The target is polymer-forming cytoskeletal protein from Spirochaetota, in a sequence that may be one domain of it: MKEEKMSITNLEQDVLFKGKLKFKDTILSVKGKIEGVVESQNGKVIVENEGSIEGMMKSEVFENHGLFKGDAEIYKDCTLFSGSKIDGKIKVKSIMVEKGAVLNGTCQMEK
The starting design is an antibody Fv, with each chain numbered sequentially from its own first residue: VH: QVQLQESGPGLVAPSQSLSITCTVSGFSLTRFGVNWVRQPPGKGLEWLGMINKTDETDYNSALKSRLSISKDNSKSQVFLKMNSLHTDDTARYYCARRSSRGSDYWGQGTTVTVSS VL: DIVLTQSPASLSASVGETVTITCRASGNINNQLAWYQQKQGKSPQLLVYYASTLADGVPSRFSGSGSGTQYSLKINSLQPDDFGSYYCQHYSYPLTFGGGTKLEIK
Every structure and every binding effect described here is a computed estimate, and only experiments could confirm it.

The first trial makes two swaps, heavy-chain S99->R and light-chain S52->E. Heavy-chain S99 sits in CDR-H3 and only brushes the target's N49. Light-chain S52, in CDR-L2, lies loosely near the target's E4, K5 and M6. The predicted effect is strongly negative, and the start remains the current lead. The model no longer settles on a way of docking, so there are no new contacts to read. Perhaps the larger, charged side chains fit poorly where small serines sat, but the pair can't be separated.

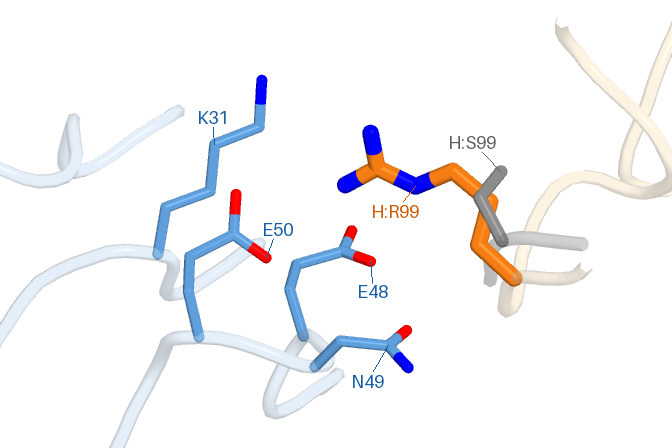
Heavy-chain S99->R, with the old side chain in gray, the new one in orange and the target's K31, E48, N49 and E50 in blue. Each close-up shows one of several predicted models, with close polar atoms joined by dashes; the description keeps to bonds found in a majority of the models.

Next, heavy-chain K53->Q joins light-chain N30->S. In CDR-H2, the side chain of K53 hydrogen-bonds to the backbone of the target's N49 and H65 and rests against G83. In CDR-L1, N30 loosely approaches K44, E63 and D77. The predicted effect is positive, and both swaps carry forward. Heavy-chain Q53 stays on G83 and now hydrogen-bonds to its backbone, while light-chain S30 touches nothing steadily. Nearby, heavy-chain R101 gains a salt bridge with the target's E50. A plausible reading is that a neutral polar side chain is enough at heavy-chain 53, though the two swaps arrive together.

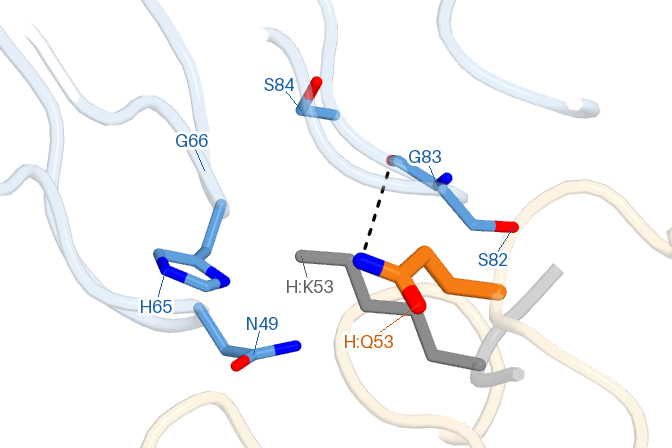
Heavy-chain K53->Q beside the target's N49, H65, G66, S82, G83 and S84.

Now light-chain S52 gets a swap of its own, S52->D. In the current lead this serine has no lasting contact with the target. The predicted effect is neutral, and the swap is left behind. The new aspartate comes loosely near the target's K5. The charges are opposite, but the approach is probably too slight to matter.

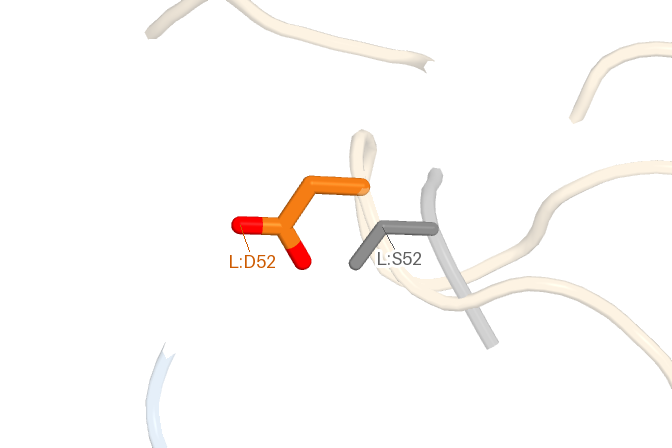
Light-chain S52->D, where no target residue is close enough to be drawn.

The following trial returns to CDR-L1 with light-chain S30->R, again at a residue that touches nothing steadily. The predicted effect is positive, and R30 joins the current lead. The arginine now lies against the target's D77, and a long, positive side chain beside an acid is a sensible match. The rest of the interface rearranges too: light-chain Q32 regains hydrogen bonds to E63 and T79, while the side chain of heavy-chain R31 lets go of the backbone of N49 and E50.

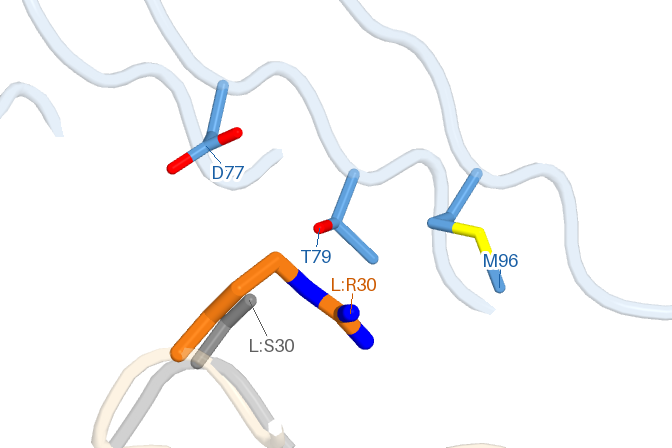
Light-chain S30->R near the target's D77, T79 and M96, with the old binder laid onto the new pose.

Here come two heavy-chain swaps, F32->K and S99->P. F32, in CDR-H1, packs against the target's N49, and S99 grazes N49 and H65. The predicted effect is strongly negative, so neither is kept. K32 does form a salt bridge with the target's E50, as its charge would suggest. But heavy-chain N52 and Q53 both lose their contacts with G83. The new salt bridge apparently doesn't repay what goes missing, whichever swap is to blame.

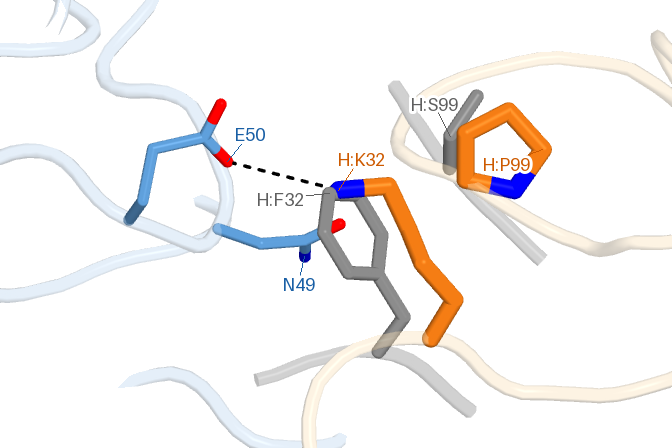
Heavy-chain F32->K and S99->P beside the target's N49 and E50.

One residue earlier in CDR-H1, the swap is heavy-chain R31->S. The arginine's backbone hydrogen-bonds to the target's N49, and its side chain lies on E50. The predicted effect is positive, and S31 enters the current lead. The backbone hydrogen bond survives, while the contact with E50 disappears. Losing an arginine beside a glutamate would not normally look like a gain, and the contacts don't explain this one.

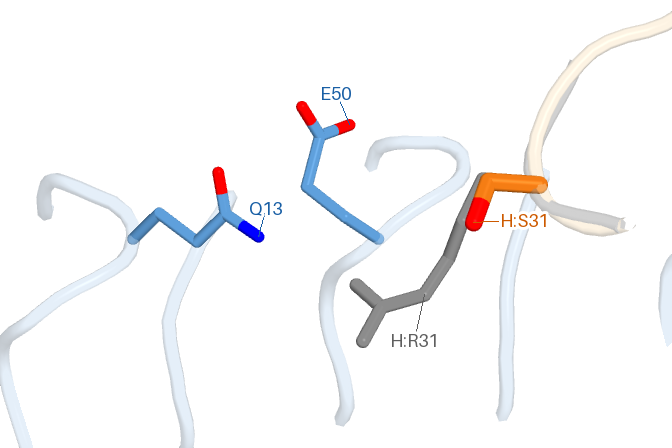
Heavy-chain R31->S near the target's Q13 and E50.

Two phenylalanines follow together, heavy-chain S31->F and light-chain Q32->F. S31 offers the target only its backbone hydrogen bond to N49. Light-chain Q32, in CDR-L1, hydrogen-bonds to E63 and T79. The predicted effect is positive, and both become part of the current lead. Heavy-chain F31 keeps the backbone bond and covers E50. Light-chain F32 gives up hydrogen bonds but packs across E63, T79 and F81, and light-chain R30 moves from D77 to M96. Aromatic bulk near the target's F81 probably helps, though the trial can't divide the credit.

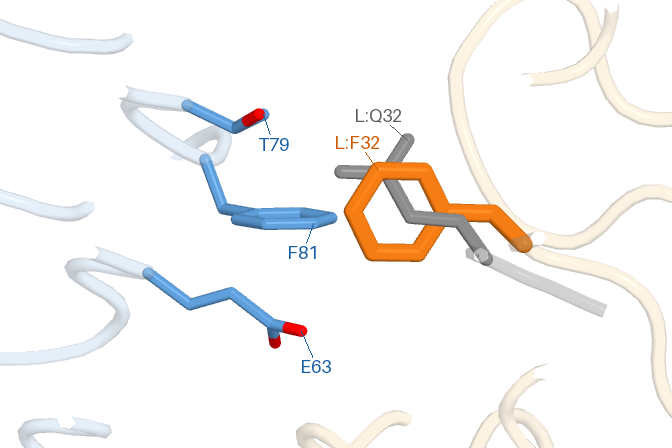
Light-chain Q32->F against the target's E63, T79 and F81.

Turning to CDR-H3, the swap is heavy-chain S100->G. The serine hydrogen-bonds to the target's E48 and packs on H65. The predicted effect is strongly negative, and S100 stays. G100 makes a backbone hydrogen bond to N49, but both serine contacts are gone, and heavy-chain T57 loses its backbone bond to K99. Glycine has no side chain with which to replace what serine does here, which is the likely cause.

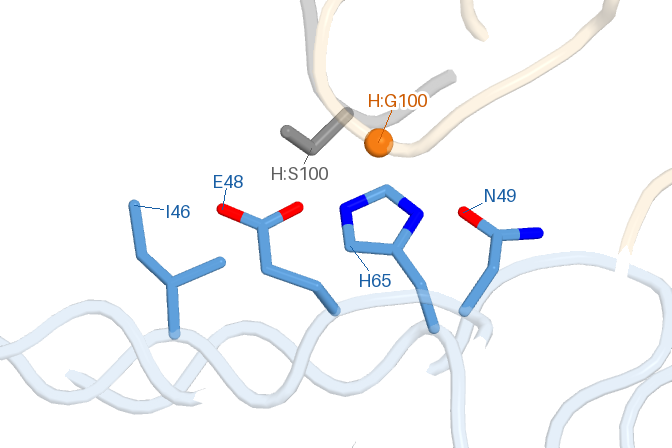
Heavy-chain S100->G beside the target's I46, E48, N49 and H65.

What about a large residue in the same place, heavy-chain S100->W? The serine's role is unchanged: a hydrogen bond to E48 and packing on H65. The predicted effect is negative, though less severely than with glycine, and S100 stays again. On paper the tryptophan does more, reaching I46, E48 and H65, keeping a hydrogen bond to E48 and adding a backbone one to N49. Only heavy-chain Q53's bond to the backbone of H65 is lost. The contact list doesn't account for the result; the sheer size of the ring may carry a cost that the list doesn't show.

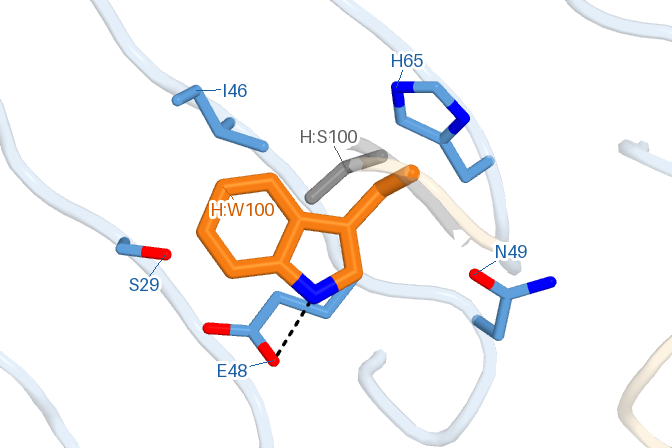
Heavy-chain S100->W beside the target's S29, I46, E48, N49 and H65.

The next pair is heavy-chain N52->R and light-chain F32->I. N52, in CDR-H2, hydrogen-bonds to the target's S82 and packs on S82 and G83. Light-chain F32 covers E63, T79 and F81. The predicted effect is strongly negative, and neither swap is adopted. Once more the model finds no docking it trusts. A long, charged arginine may not fit where a short asparagine did, and isoleucine lacks the aromatic ring, but either swap could be responsible.

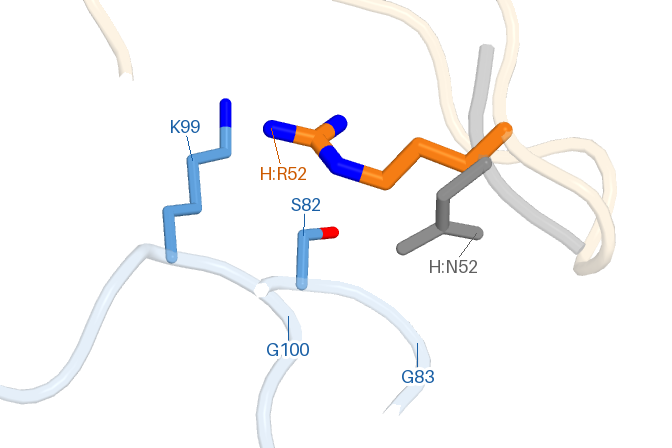
Heavy-chain N52->R near the target's S82, G83, K99 and G100.

Now heavy-chain T54->S is paired with light-chain S92->E. T54 only skims G83 and G100, whereas S92, in CDR-L3, hydrogen-bonds to the target's E98. The predicted effect is strongly negative, and the current lead stands. Heavy-chain S54 still skims G83. Light-chain E92 leans on F81 and no longer bonds to E98. Placing one acid near another is a likely problem, and a new salt bridge from heavy-chain R101 to E48 doesn't rescue the design.

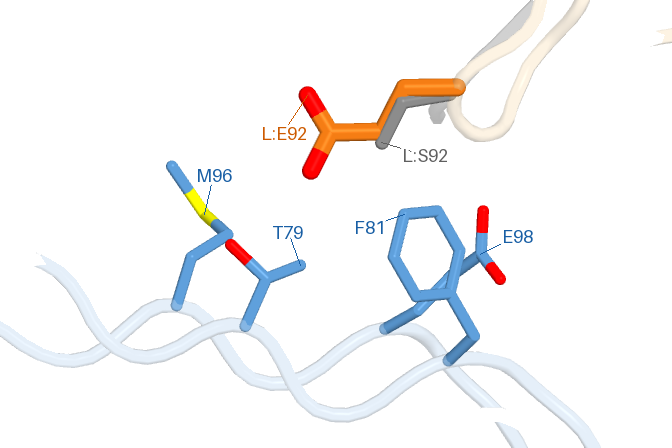
Light-chain S92->E near the target's T79, F81, M96 and E98.

Two more CDR-H2 swaps come as a pair, heavy-chain M50->D and N52->L. M50 barely reaches S82, while N52 holds S82 by a hydrogen bond and packs on G83 as well. The predicted effect is strongly negative, and both are dropped. D50 touches nothing steadily, and L52 only grazes S82, G83 and G100. Heavy-chain E56 and T57 also lose their contacts with G100 and K99. Leucine can't make asparagine's side-chain hydrogen bond, which probably contributes.

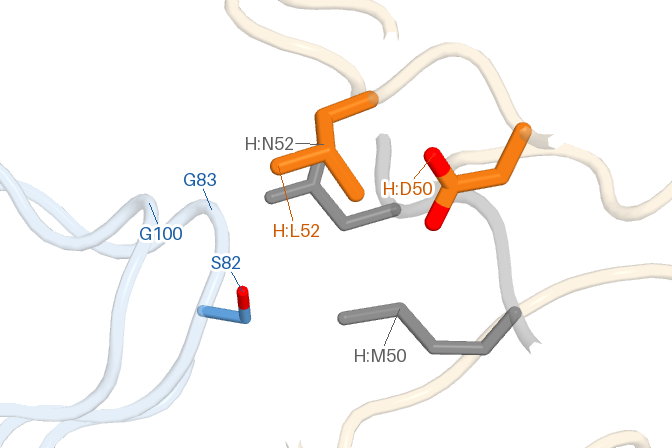
Heavy-chain N52->L and M50->D near the target's S82, G83 and G100.

Back in CDR-L1, the swap is light-chain R30->Y, made alone. In the current lead, R30 packs on the target's M96. The predicted effect is strongly negative, and the arginine stays. Y30 finds no steady partner on the target. Tyrosine is aromatic but uncharged, and it seems unable to stand in for the long, positive arginine.

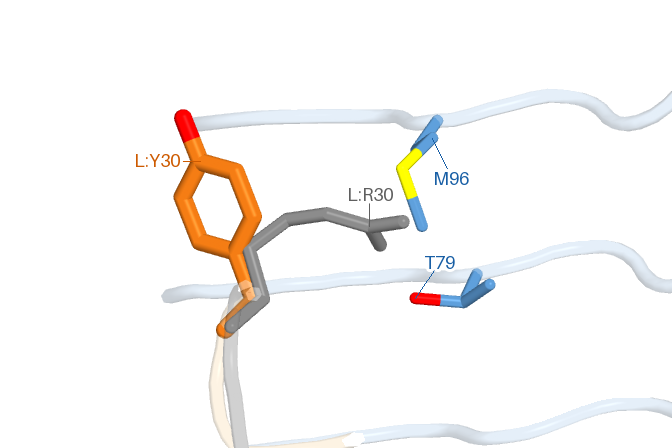
Light-chain R30->Y near the target's T79 and M96.

Heavy-chain F32->V and light-chain Y50->Q are tried together. Heavy-chain F32 packs on N49 and E50, and light-chain Y50, in CDR-L2, packs on K44. The predicted effect is strongly negative, and both aromatics remain. V32 reaches nothing steadily, while Q50 hydrogen-bonds to K44 and E63. Valine is much smaller than phenylalanine, so lost coverage at heavy-chain 32 is a fair suspect, but the pairing leaves that open.

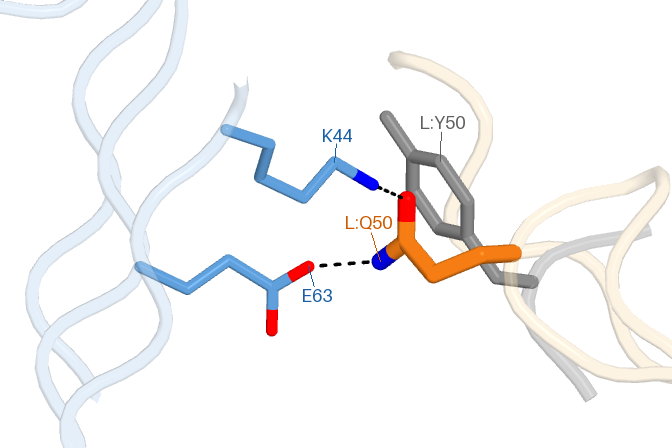
Light-chain Y50->Q beside the target's K44 and E63.

Heavy-chain N52->L returns, this time with heavy-chain T57->D. N52 has the same bond to S82, and the backbone of T57 hydrogen-bonds to the target's K99. The predicted effect is negative, and the current lead holds. The binder shifts on the target, L52 keeps only packing on S82, and D57 makes no steady contact despite the lysine nearby. The missing hydrogen bonds offer a reasonable explanation, shared between the two swaps.

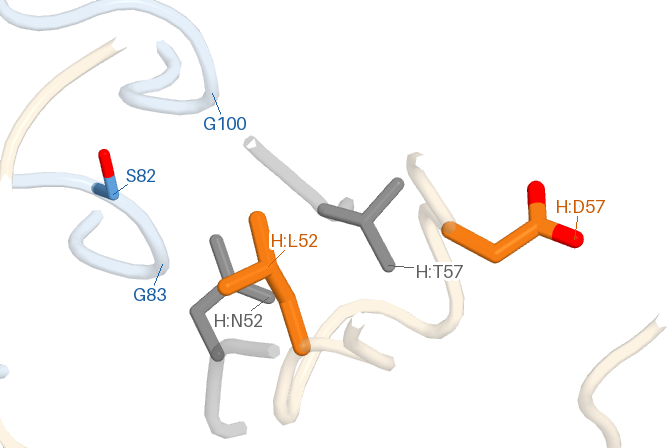
Heavy-chain N52->L and T57->D near the target's S82, G83 and G100.

Light-chain R30 is tested alone once more, now as R30->L. The arginine's contact is still M96. The predicted effect is strongly negative, and R30 is retained. Leucine is greasy, as M96 is, yet it makes no steady contact. It is shorter than arginine and has no charge, and either difference could matter.

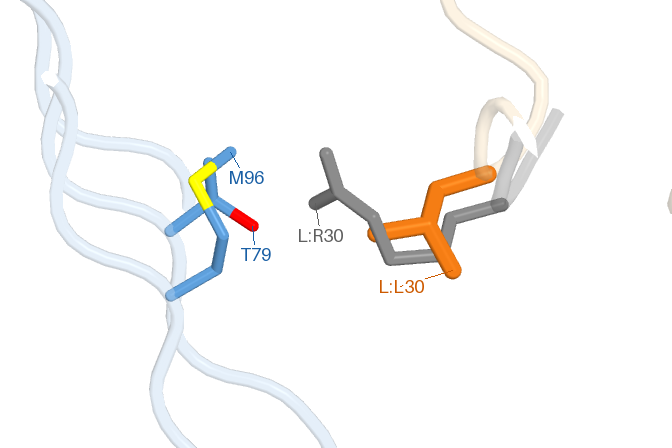
Light-chain R30->L near the target's T79 and M96.

The last pair is heavy-chain E56->H and R98->T. E56 packs on G100, and R98, in CDR-H3, forms a salt bridge with the target's E98. The predicted effect is strongly negative, and neither swap is kept. H56 covers both K99 and G100, but T98 touches nothing steadily and the binder shifts. Threonine carries no charge to pair with E98, so the lost salt bridge is a likely factor, though not an isolated one.

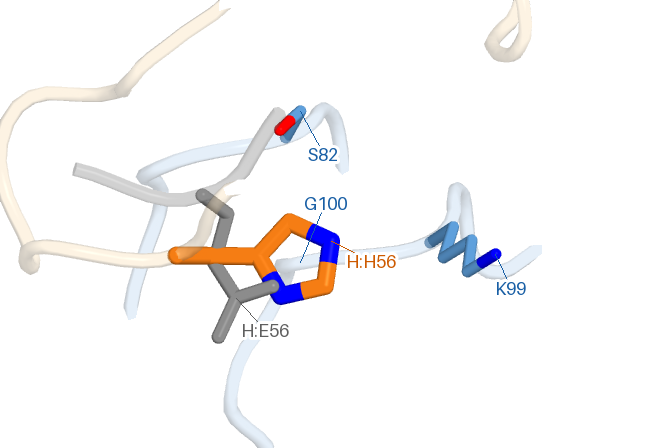
Heavy-chain E56->H near the target's S82, K99 and G100.

The overall best is therefore the design with heavy-chain F31 and Q53 and light-chain R30 and F32, and its predicted gain over the start is large: VH: QVQLQESGPGLVAPSQSLSITCTVSGFSLTFFGVNWVRQPPGKGLEWLGMINQTDETDYNSALKSRLSISKDNSKSQVFLKMNSLHTDDTARYYCARRSSRGSDYWGQGTTVTVSS VL: DIVLTQSPASLSASVGETVTITCRASGNIRNFLAWYQQKQGKSPQLLVYYASTLADGVPSRFSGSGSGTQYSLKINSLQPDDFGSYYCQHYSYPLTFGGGTKLEIK

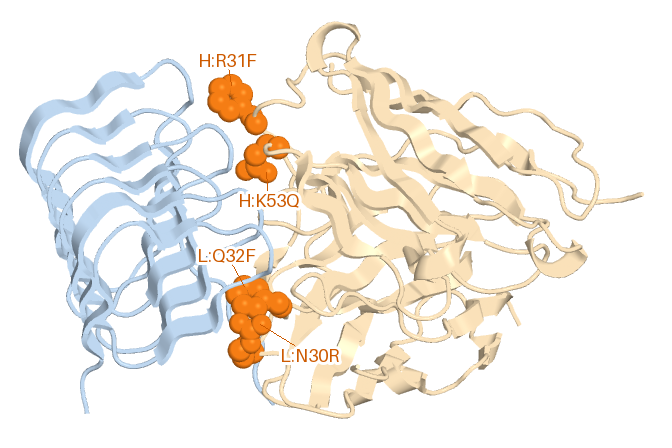
The whole final complex, with the target in pale blue, the binder in pale orange and the side chains that differ from the start as orange spheres.

So what does this target want from a binder? On the heavy chain, the predictions favor an aromatic residue at 32 over N49 and E50, with phenylalanine also accepted at 31. They favor a short polar asparagine at 52 for S82, and a neutral glutamine at 53 for the backbone of H65 and G83. Arginine at 98 suits the acidic E98. Position 100 gives the clearest heavy-chain lesson, because its swaps were made alone: serine is preferred to both glycine and tryptophan.

On the light chain, arginine at 30 is the best-supported choice, since serine, tyrosine and leucine each compare poorly with it in single swaps. Phenylalanine at 32 suits the patch formed by E63, T79 and F81, and a small serine at 92 suits E98. Tyrosine at 50 looks worth keeping beside K44.

The predictions advise against adding an acid near E98, removing the charge at light-chain 30, or replacing heavy-chain N52 with leucine or arginine. Apart from light-chain 30 and heavy-chain 100, most of these lessons rest on swaps made in pairs, so they are best held as leanings. A longer contact list is no guarantee either, as the tryptophan at heavy-chain 100 shows.